# Mutating a minibinder against a bacterial nucleotidyltransferase domain-containing protein

The target was a bacterial nucleotidyltransferase domain-containing protein, possibly represented by just one domain.

Target sequence: MQLTLEQKNGLKKKLVSCLSYDKEIVRIVVFGSFVDSDDPNDMDIAVFQSSDENYLTLAMKYRRKTRPIADKIPLDIFPVRSGACDDPFLSRIMCGEIIYEKRNADMAEICR

Starting minibinder: QKLSFKDLKKIIRKLARKFVKKIKKEKEINLEKLEKIVQKIKKKIIKELGPNGKYLIRTLVVKIVLDYFGFDQ

Computed backbone of the complex, before any changes:
Amino acid sequence: MQLTLEQKNGLKKKLVSCLSYDKEIVRIVVFGSFVDSDDPNDMDIAVFQSSDENYLTLAMKYRRKTRPIADKIPLDIFPVRSGACDDPFLSRIMCGEIIYEKRNADMAEICR
Amino acid sequence: QKLSFKDLKKIIRKLARKFVKKIKKEKEINLEKLEKIVQKIKKKIIKELGPNGKYLIRTLVVKIVLDYFGFDQ
Repeated sequence: MQLTLEQKNGLKKKLVSCLSYDKEIVRIVVFGSFVDSDDPNDMDIAVFQSSDENYLTLAMKYRRKTRPIADKIPLDIFPVRSGACDDPFLSRIMCGEIIYEKRNADMAEICR
Repeated sequence: QKLSFKDLKKIIRKLARKFVKKIKKEKEINLEKLEKIVQKIKKKIIKELGPNGKYLIRTLVVKIVLDYFGFDQ
């Protein structure tokens, strides 16, 4: 899928607007081919969040909230519990682009 | 030899689709049953590919299971 910079920025902004009002969400990172290519196959999104909710419940909620983006481009949403570590997958996420981040005082505990 | 992120996702999706098709499709399925199905398929894929990348495996399995049972909301 060929996307201009303007189209990519539009999708990022729309994604943030779908999710940013949820209090548990502390950071959103886009990674994968969407960041690395002008011809991405999909949009990979890590949603760092602080709730104790069951993973399936979170996945269903974020899937529902992001349907407007998923209708335009295949979307993979990765809910990540804040403070998660010890997974090689996290290094790929950390190389991505942060598109939403909560206030700095609350963020210090997420990266431990 | 290292698989690309794109290729790894493709392999995981292929396996997840293979395994979910073996699950009897019921008219009504609740969250508890969905969770058990997700865990079963996740375990099978980890057995095939190893435990590395648990977040990727879980995410893709959940998406494919939700798609298969018609949870589009």

All structures and binding outcomes here were predicted by computer, and none was measured.

## Trial 1: Gly53→Val

Applied to this binder, Gly53→Val was predicted to be neutral for binding. The loop glycine had only grazed target Asp87, and valine found no stable contact, so there was apparently little to gain or lose. The starting design remained the parent.

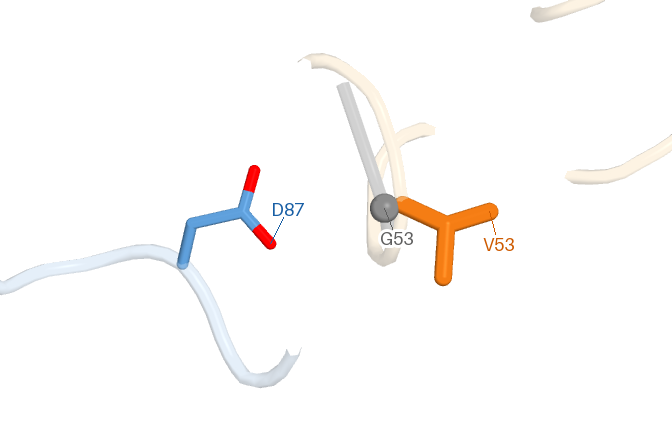
Gly53→Val near target Asp87, with the old residue in gray, the new one in orange and target residues in blue. Each close-up shows one of several predicted models, with close polar atoms joined by dashes; the description keeps to bonds found in a majority of the models.

## Trial 2: Phe5→Tyr and Val62→His

The Phe5→Tyr and Val62→His mutations severely compromised predicted affinity. In the first helix, Phe5 had packed against target Phe31, Gly32, Asp44, Phe89 and Arg92. Tyrosine lost Gly32 but added a hydrogen bond to Asp44. In the third helix, His62 still met target Tyr55 and Leu56, while binder Phe71 lost its backbone hydrogen bond to target Arg63. Bulky, polar histidine may have fitted the hydrophobic patch poorly, but the effects could not be separated. Both mutations were dropped.

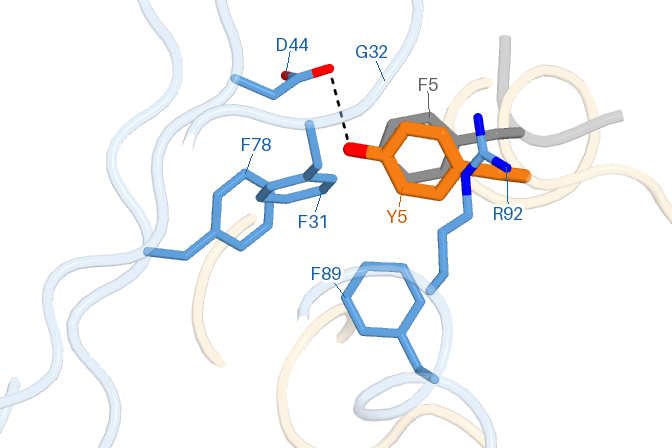
Phe5→Tyr with target Phe31, Asp44, Phe89 and Arg92.

## Trial 3: Leu34→Met

The predicted outcome for Leu34→Met, relative to the parent, was a wash. Methionine reached from the second helix to pack against target Leu56, which leucine had merely brushed. The closer contact brought no evident benefit and was not kept.

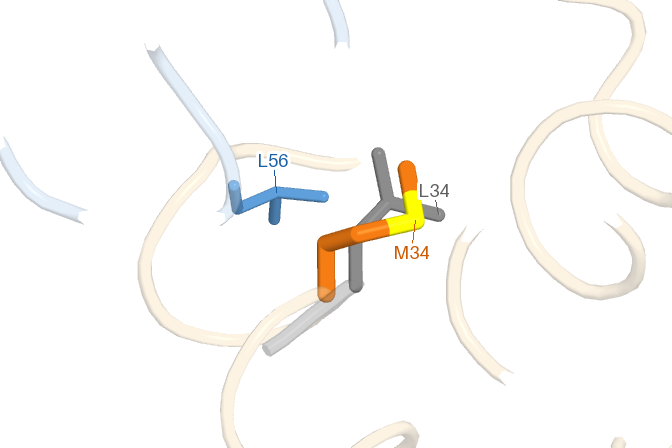
Leu34→Met beside target Leu56.

## Trial 4: Glu35→Ala and Tyr55→Arg

Together, Glu35→Ala and Tyr55→Arg were predicted to be highly detrimental to binding. Binder Glu35 had lightly touched target Asn54 and Leu56, and binder Tyr55 had rested against target Asp87 and Phe89. The variant could not be placed reliably on the target, so neither mutation could be singled out. The parent was retained.

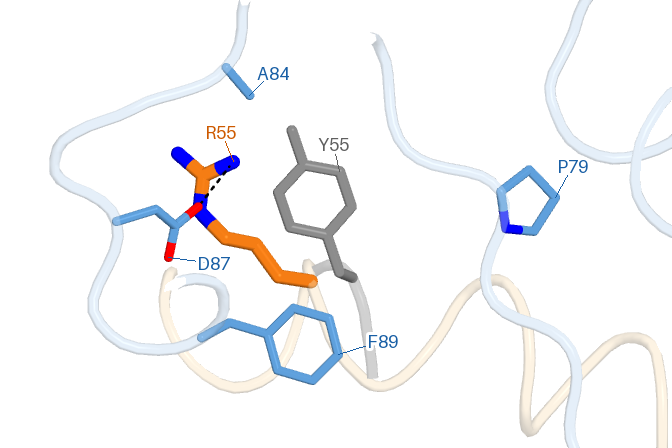
Binder Tyr55→Arg near target Asp87 and Phe89.

## Trial 5: Phe5→Tyr and Glu28→Asn

The Phe5→Tyr and Glu28→Asn mutations boosted predicted affinity. Tyr5 gave up packing against target Phe31 and Gly32, stayed against Asp44, Phe89 and Arg92, and hydrogen-bonded to Asp44. A ring bearing a hydroxyl plausibly suited this mixture of aromatic and acidic neighbors. Loop position 28 made no lasting target contact before or after, although removing its charge could have mattered indirectly. The credit belonged to the pair, and this variant became the parent.

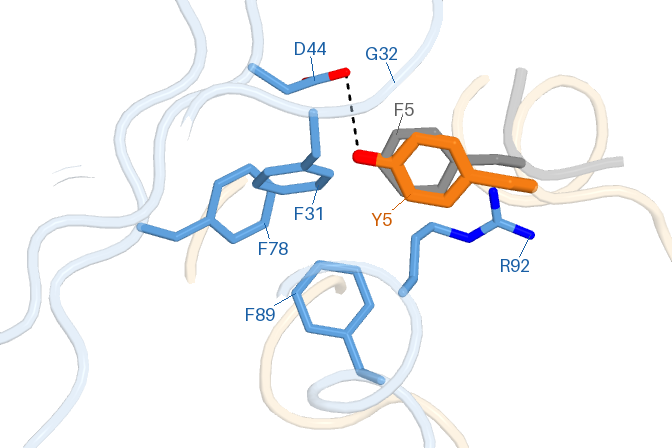
Phe5→Tyr among target Phe31, Gly32, Asp44, Phe89 and Arg92.

## Trial 6: Lys9→Asn and Lys54→Ser

The predicted outcome for Lys9→Asn with Lys54→Ser was a heavy loss. Lys9, in the first helix, had formed salt bridges with target Asp42, Asp44 and Asp76, whereas Lys54 only skimmed Asp87. No dependable complex emerged. Removing the charge from the aspartate cluster was the likelier cause, though it was not tested alone. Both lysines stayed.

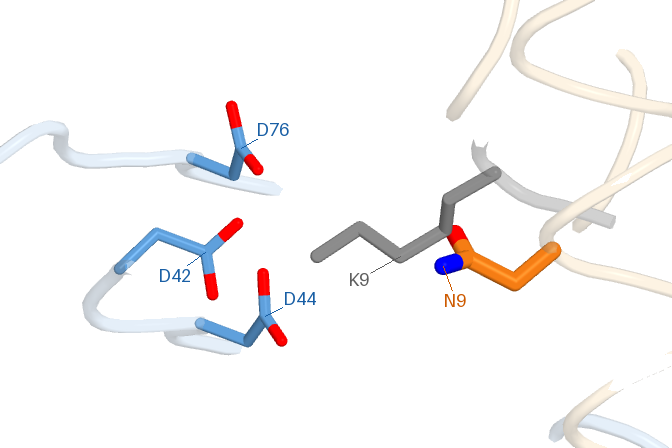
Lys9→Asn facing target Asp42, Asp44 and Asp76.

## Trial 7: Asp72→Glu

Asp72→Glu was expected to be neutral for binding. In the parent, this loop aspartate formed salt bridges with target Arg63 and Arg64, but the longer glutamate made only glancing contact with Arg63. These bridges near the binder's end therefore seemed to contribute little. The parent was unchanged.

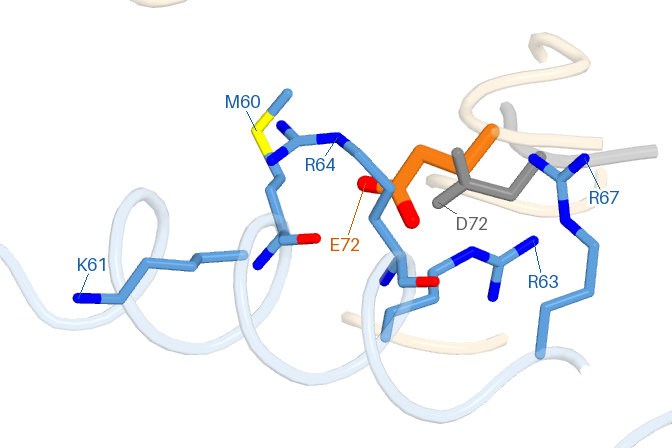
Asp72→Glu near target Arg63 and Arg64.

## Trial 8: Asp67→Trp

The Asp67→Trp mutation sharply reduced computed affinity. Asp67, in the third helix, had formed a salt bridge with target Arg63, and the variant had no trustworthy binding pose. Lost charge pairing, the bulk of tryptophan or both could have been responsible. Aspartate was kept.

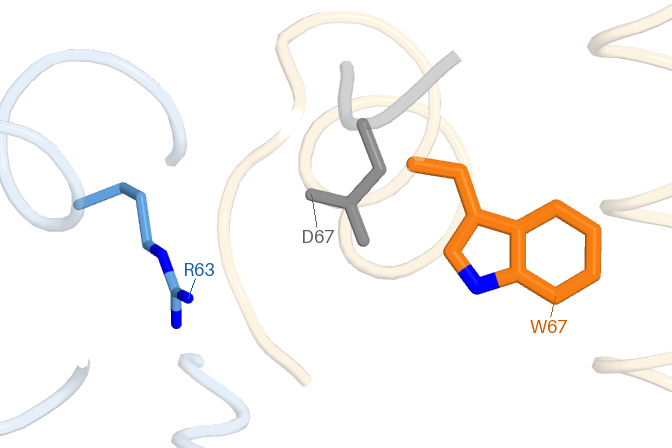
Asp67→Trp beside target Arg63.

## Trial 9: Phe71→His

Against the parent, Phe71→His was a large loss in predicted binding. This loop phenylalanine had packed against target Met60 while its backbone hydrogen-bonded to Arg63. With histidine, the binder's placement became uncertain. Because histidine offers the same backbone groups, the smaller, more polar ring was probably a poor partner for methionine. The mutation was discarded.

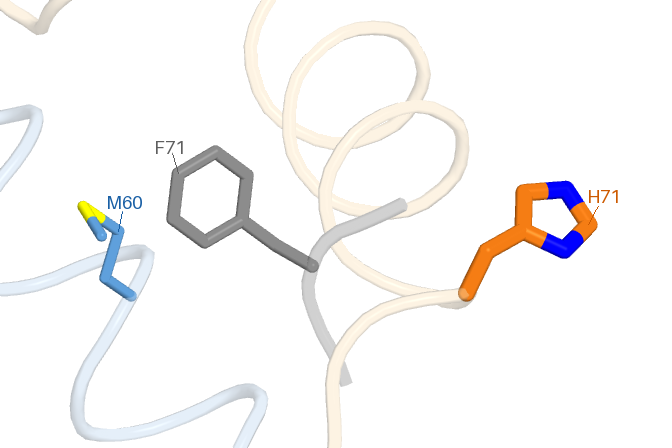
Phe71→His near target Met60, with the variant superimposed on the parent's pose.

## Trial 10: Arg58→His and Leu66→Phe

Arg58→His with Leu66→Phe was predicted to be strongly detrimental to binding. Both sites lay in the third helix. His58 packed against target Tyr55, as arginine had. Phe66 kept leucine's contacts with target Met60 and Arg63 and also reached Leu56 and Ala59. Elsewhere, binder Glu35 settled against target Leu56, but binder Phe71 lost its backbone hydrogen bond to Arg63. The larger ring may have displaced that loop, although His58 could not be excluded as a cause. Neither mutation was kept.

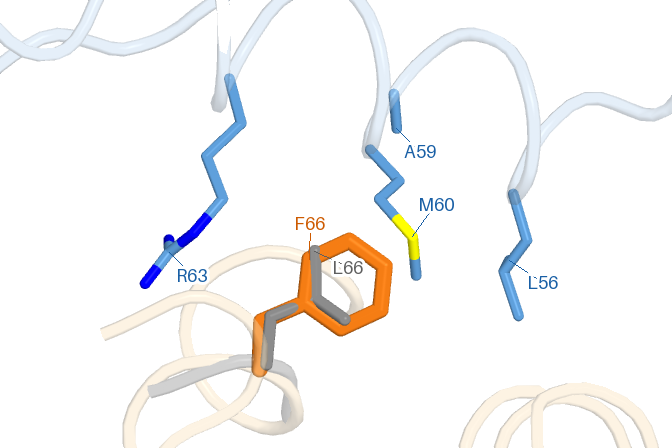
Leu66→Phe with target Leu56, Ala59, Met60 and Arg63.

## Trial 11: Arg13→Asn

The Arg13→Asn mutation badly compromised predicted affinity. One helical turn from Lys9, Arg13 had formed salt bridges with target Asp42 and Asp76. Short, neutral asparagine could not supply such bridges, and no convincing pose was found. The acidic patch appeared to need a long, positive side chain here, and arginine stayed.

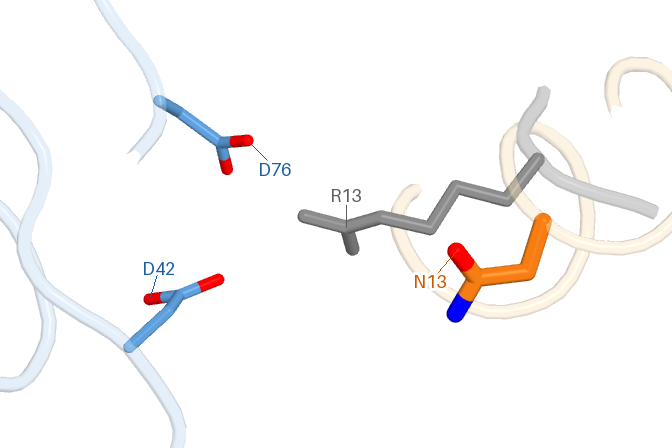
Arg13→Asn, overlaid on the parent's pose, near target Asp42 and Asp76.

## Trial 12: Tyr55→Arg

The predicted outcome for binder Tyr55→Arg was a gain over the parent. At the start of the third helix, tyrosine had simply packed against target Asp87 and Phe89. Arginine preserved the Phe89 contact and formed a salt bridge with Asp87, probably because it combines a long packing surface with a positive tip. The loss in trial 4 may therefore have reflected Glu35→Ala, the combination or the different parent. This variant became the new parent.

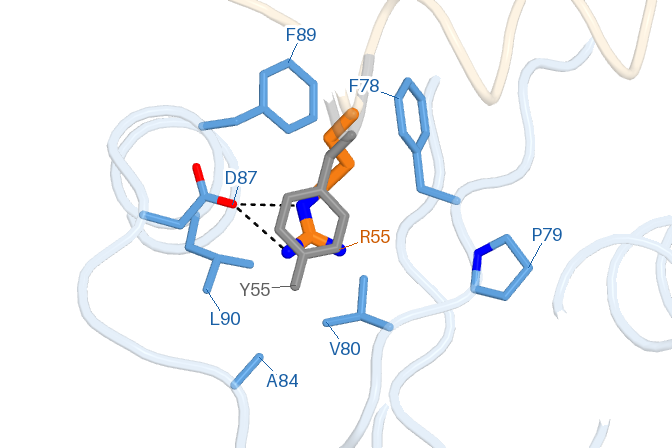
Binder Tyr55→Arg with target Phe78, Asp87, Phe89 and Leu90.

## Trial 13: Leu31→Lys

Applied to the new parent, Leu31→Lys was predicted to be neutral for binding. From the second helix, lysine maintained leucine's packing against target Leu56, reached Met60 and hydrogen-bonded to Thr57. Binder Val62, however, lost contact with target Leu56, perhaps offsetting these additions. Leucine was retained.

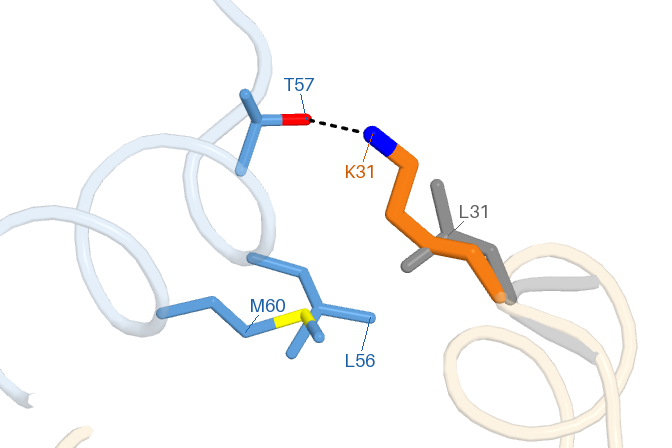
Leu31→Lys alongside target Leu56, Thr57 and Met60.

## Trial 14: Leu31→Lys and Val62→Thr

The Leu31→Lys and Val62→Thr mutations greatly weakened predicted affinity. Both original residues had packed against target Leu56, with Val62 also meeting target Tyr55, and the variant yielded no reliable pose. Since Lys31 alone had been tolerated, the fault lay with Thr62 or the combination. Threonine resembles valine in shape but replaces a methyl with a hydroxyl, suggesting, as His62 had, that polarity was unwelcome here. The parent stood.

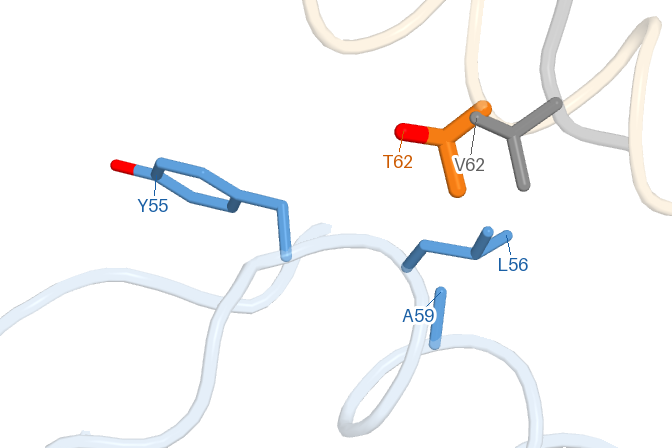
Val62→Thr facing target Tyr55, Leu56 and Ala59.

## Trial 15: Leu34→Ile and Thr59→Pro

The predicted outcome for Leu34→Ile with Thr59→Pro was a loss. Ile34 packed against target Leu56 more closely than leucine had. Pro59 still touched target Tyr55 and Phe78 but lacked threonine's hydrogen bond to Tyr55. Binder Tyr5 and Leu31 gained packing against target Phe31 and Met60, respectively.

Meanwhile, binder Lys63 lost its hydrogen bond to the target Leu75 backbone and its salt bridge with Asp76, and binder Phe71 lost its backbone bond to target Arg63. Proline may have distorted the third helix, though its effect was not isolated. Both mutations were dropped.

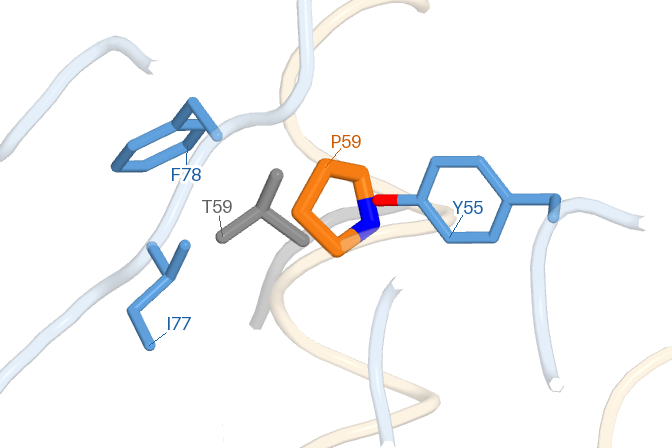
Thr59→Pro near target Tyr55, Ile77 and Phe78.

## Trial 16: Leu60→Glu and Gln73→Met

Leu60→Glu with Gln73→Met was predicted to be very detrimental to binding. Leu60, in the third helix, had only brushed target Asp76. Glutamate put a negative charge beside that aspartate, and binder Lys63 lost its hydrogen bond to the Leu75 backbone. Terminal Met73 grazed target Arg67, whereas glutamine had made no stable contact. Repulsion was the more plausible explanation, but the pair did not prove it. The parent was kept.

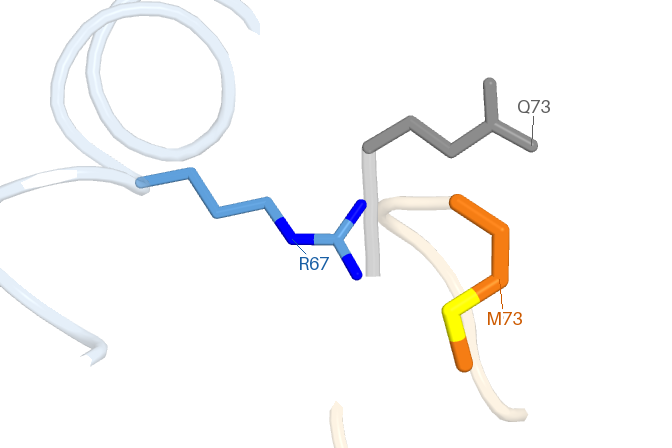
Gln73→Met near target Arg67, with the parent superimposed on the variant's pose.

## Trial 17: Leu34→Met

The Leu34→Met mutation spared predicted affinity on this parent. As in trial 3, methionine turned a faint contact with target Leu56 into packing without a clear advantage, and it was not adopted.

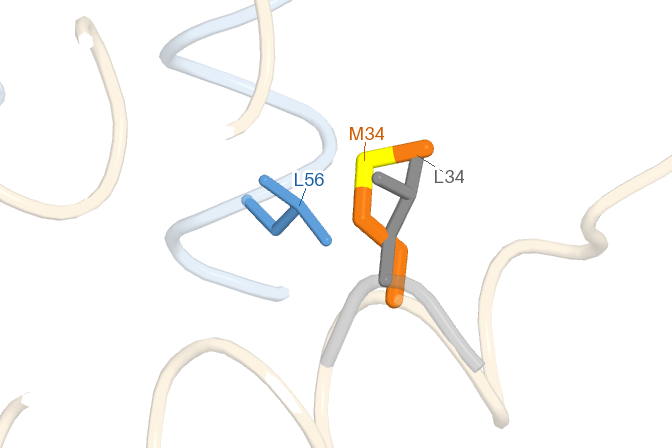
Leu34→Met next to target Leu56.

## The final design

The best design came from trial 12 and carried Phe5→Tyr, Glu28→Asn and Tyr55→Arg. It was predicted to bind better than the starting design, with a confidently modelled interface.

Final sequence: QKLSYKDLKKIIRKLARKFVKKIKKEKNINLEKLEKIVQKIKKKIIKELGPNGKRLIRTLVVKIVLDYFGFDQ

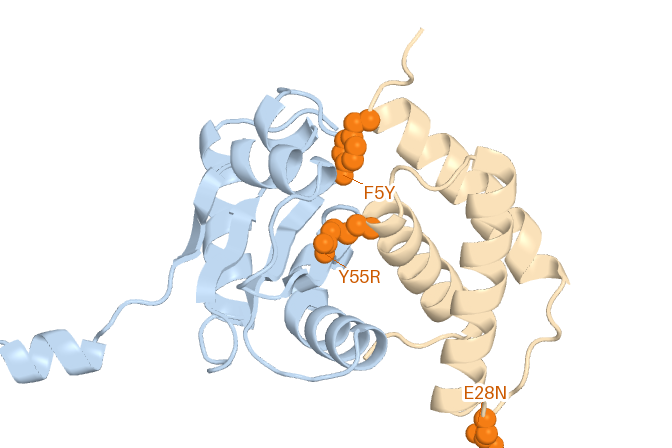
The final complex, with the target in pale blue, the binder in pale orange and side chains that differ from the start as orange spheres.

## What the predictions favored

The predictions favored positive side chains opposite the target's aspartates: binder Lys9, Arg13 and Lys63 at the Asp42, Asp44 and Asp76 cluster, and Arg55 at Asp87. Binder Asp67 supplied the reverse pairing with target Arg63. Single mutations supported positions 13, 55 and 67 most directly. Binder Tyr5 and Thr59 combined packing with hydrogen bonds to target Asp44 and Tyr55, respectively.

Hydrophobic side chains were favored at binder Val62, against target Tyr55 and Leu56, and at Phe71, against Met60. Binder Leu66 also covered Met60, while binder Leu56, never mutated, met target Phe78 and Phe89. Positions 31, 34, 53 and 72 each tolerated a substitution without predicted gain.

The predictions argued against removing the charges at binder positions 13 and 67 or making position 71 polar. Paired mutations also cautioned, less conclusively, against a neutral residue at 9, polarity at 62, proline at 59, an acid at 60 and extra bulk at 66. Added packing did not rescue variants that lost the surrounding hydrogen bonds and salt bridges.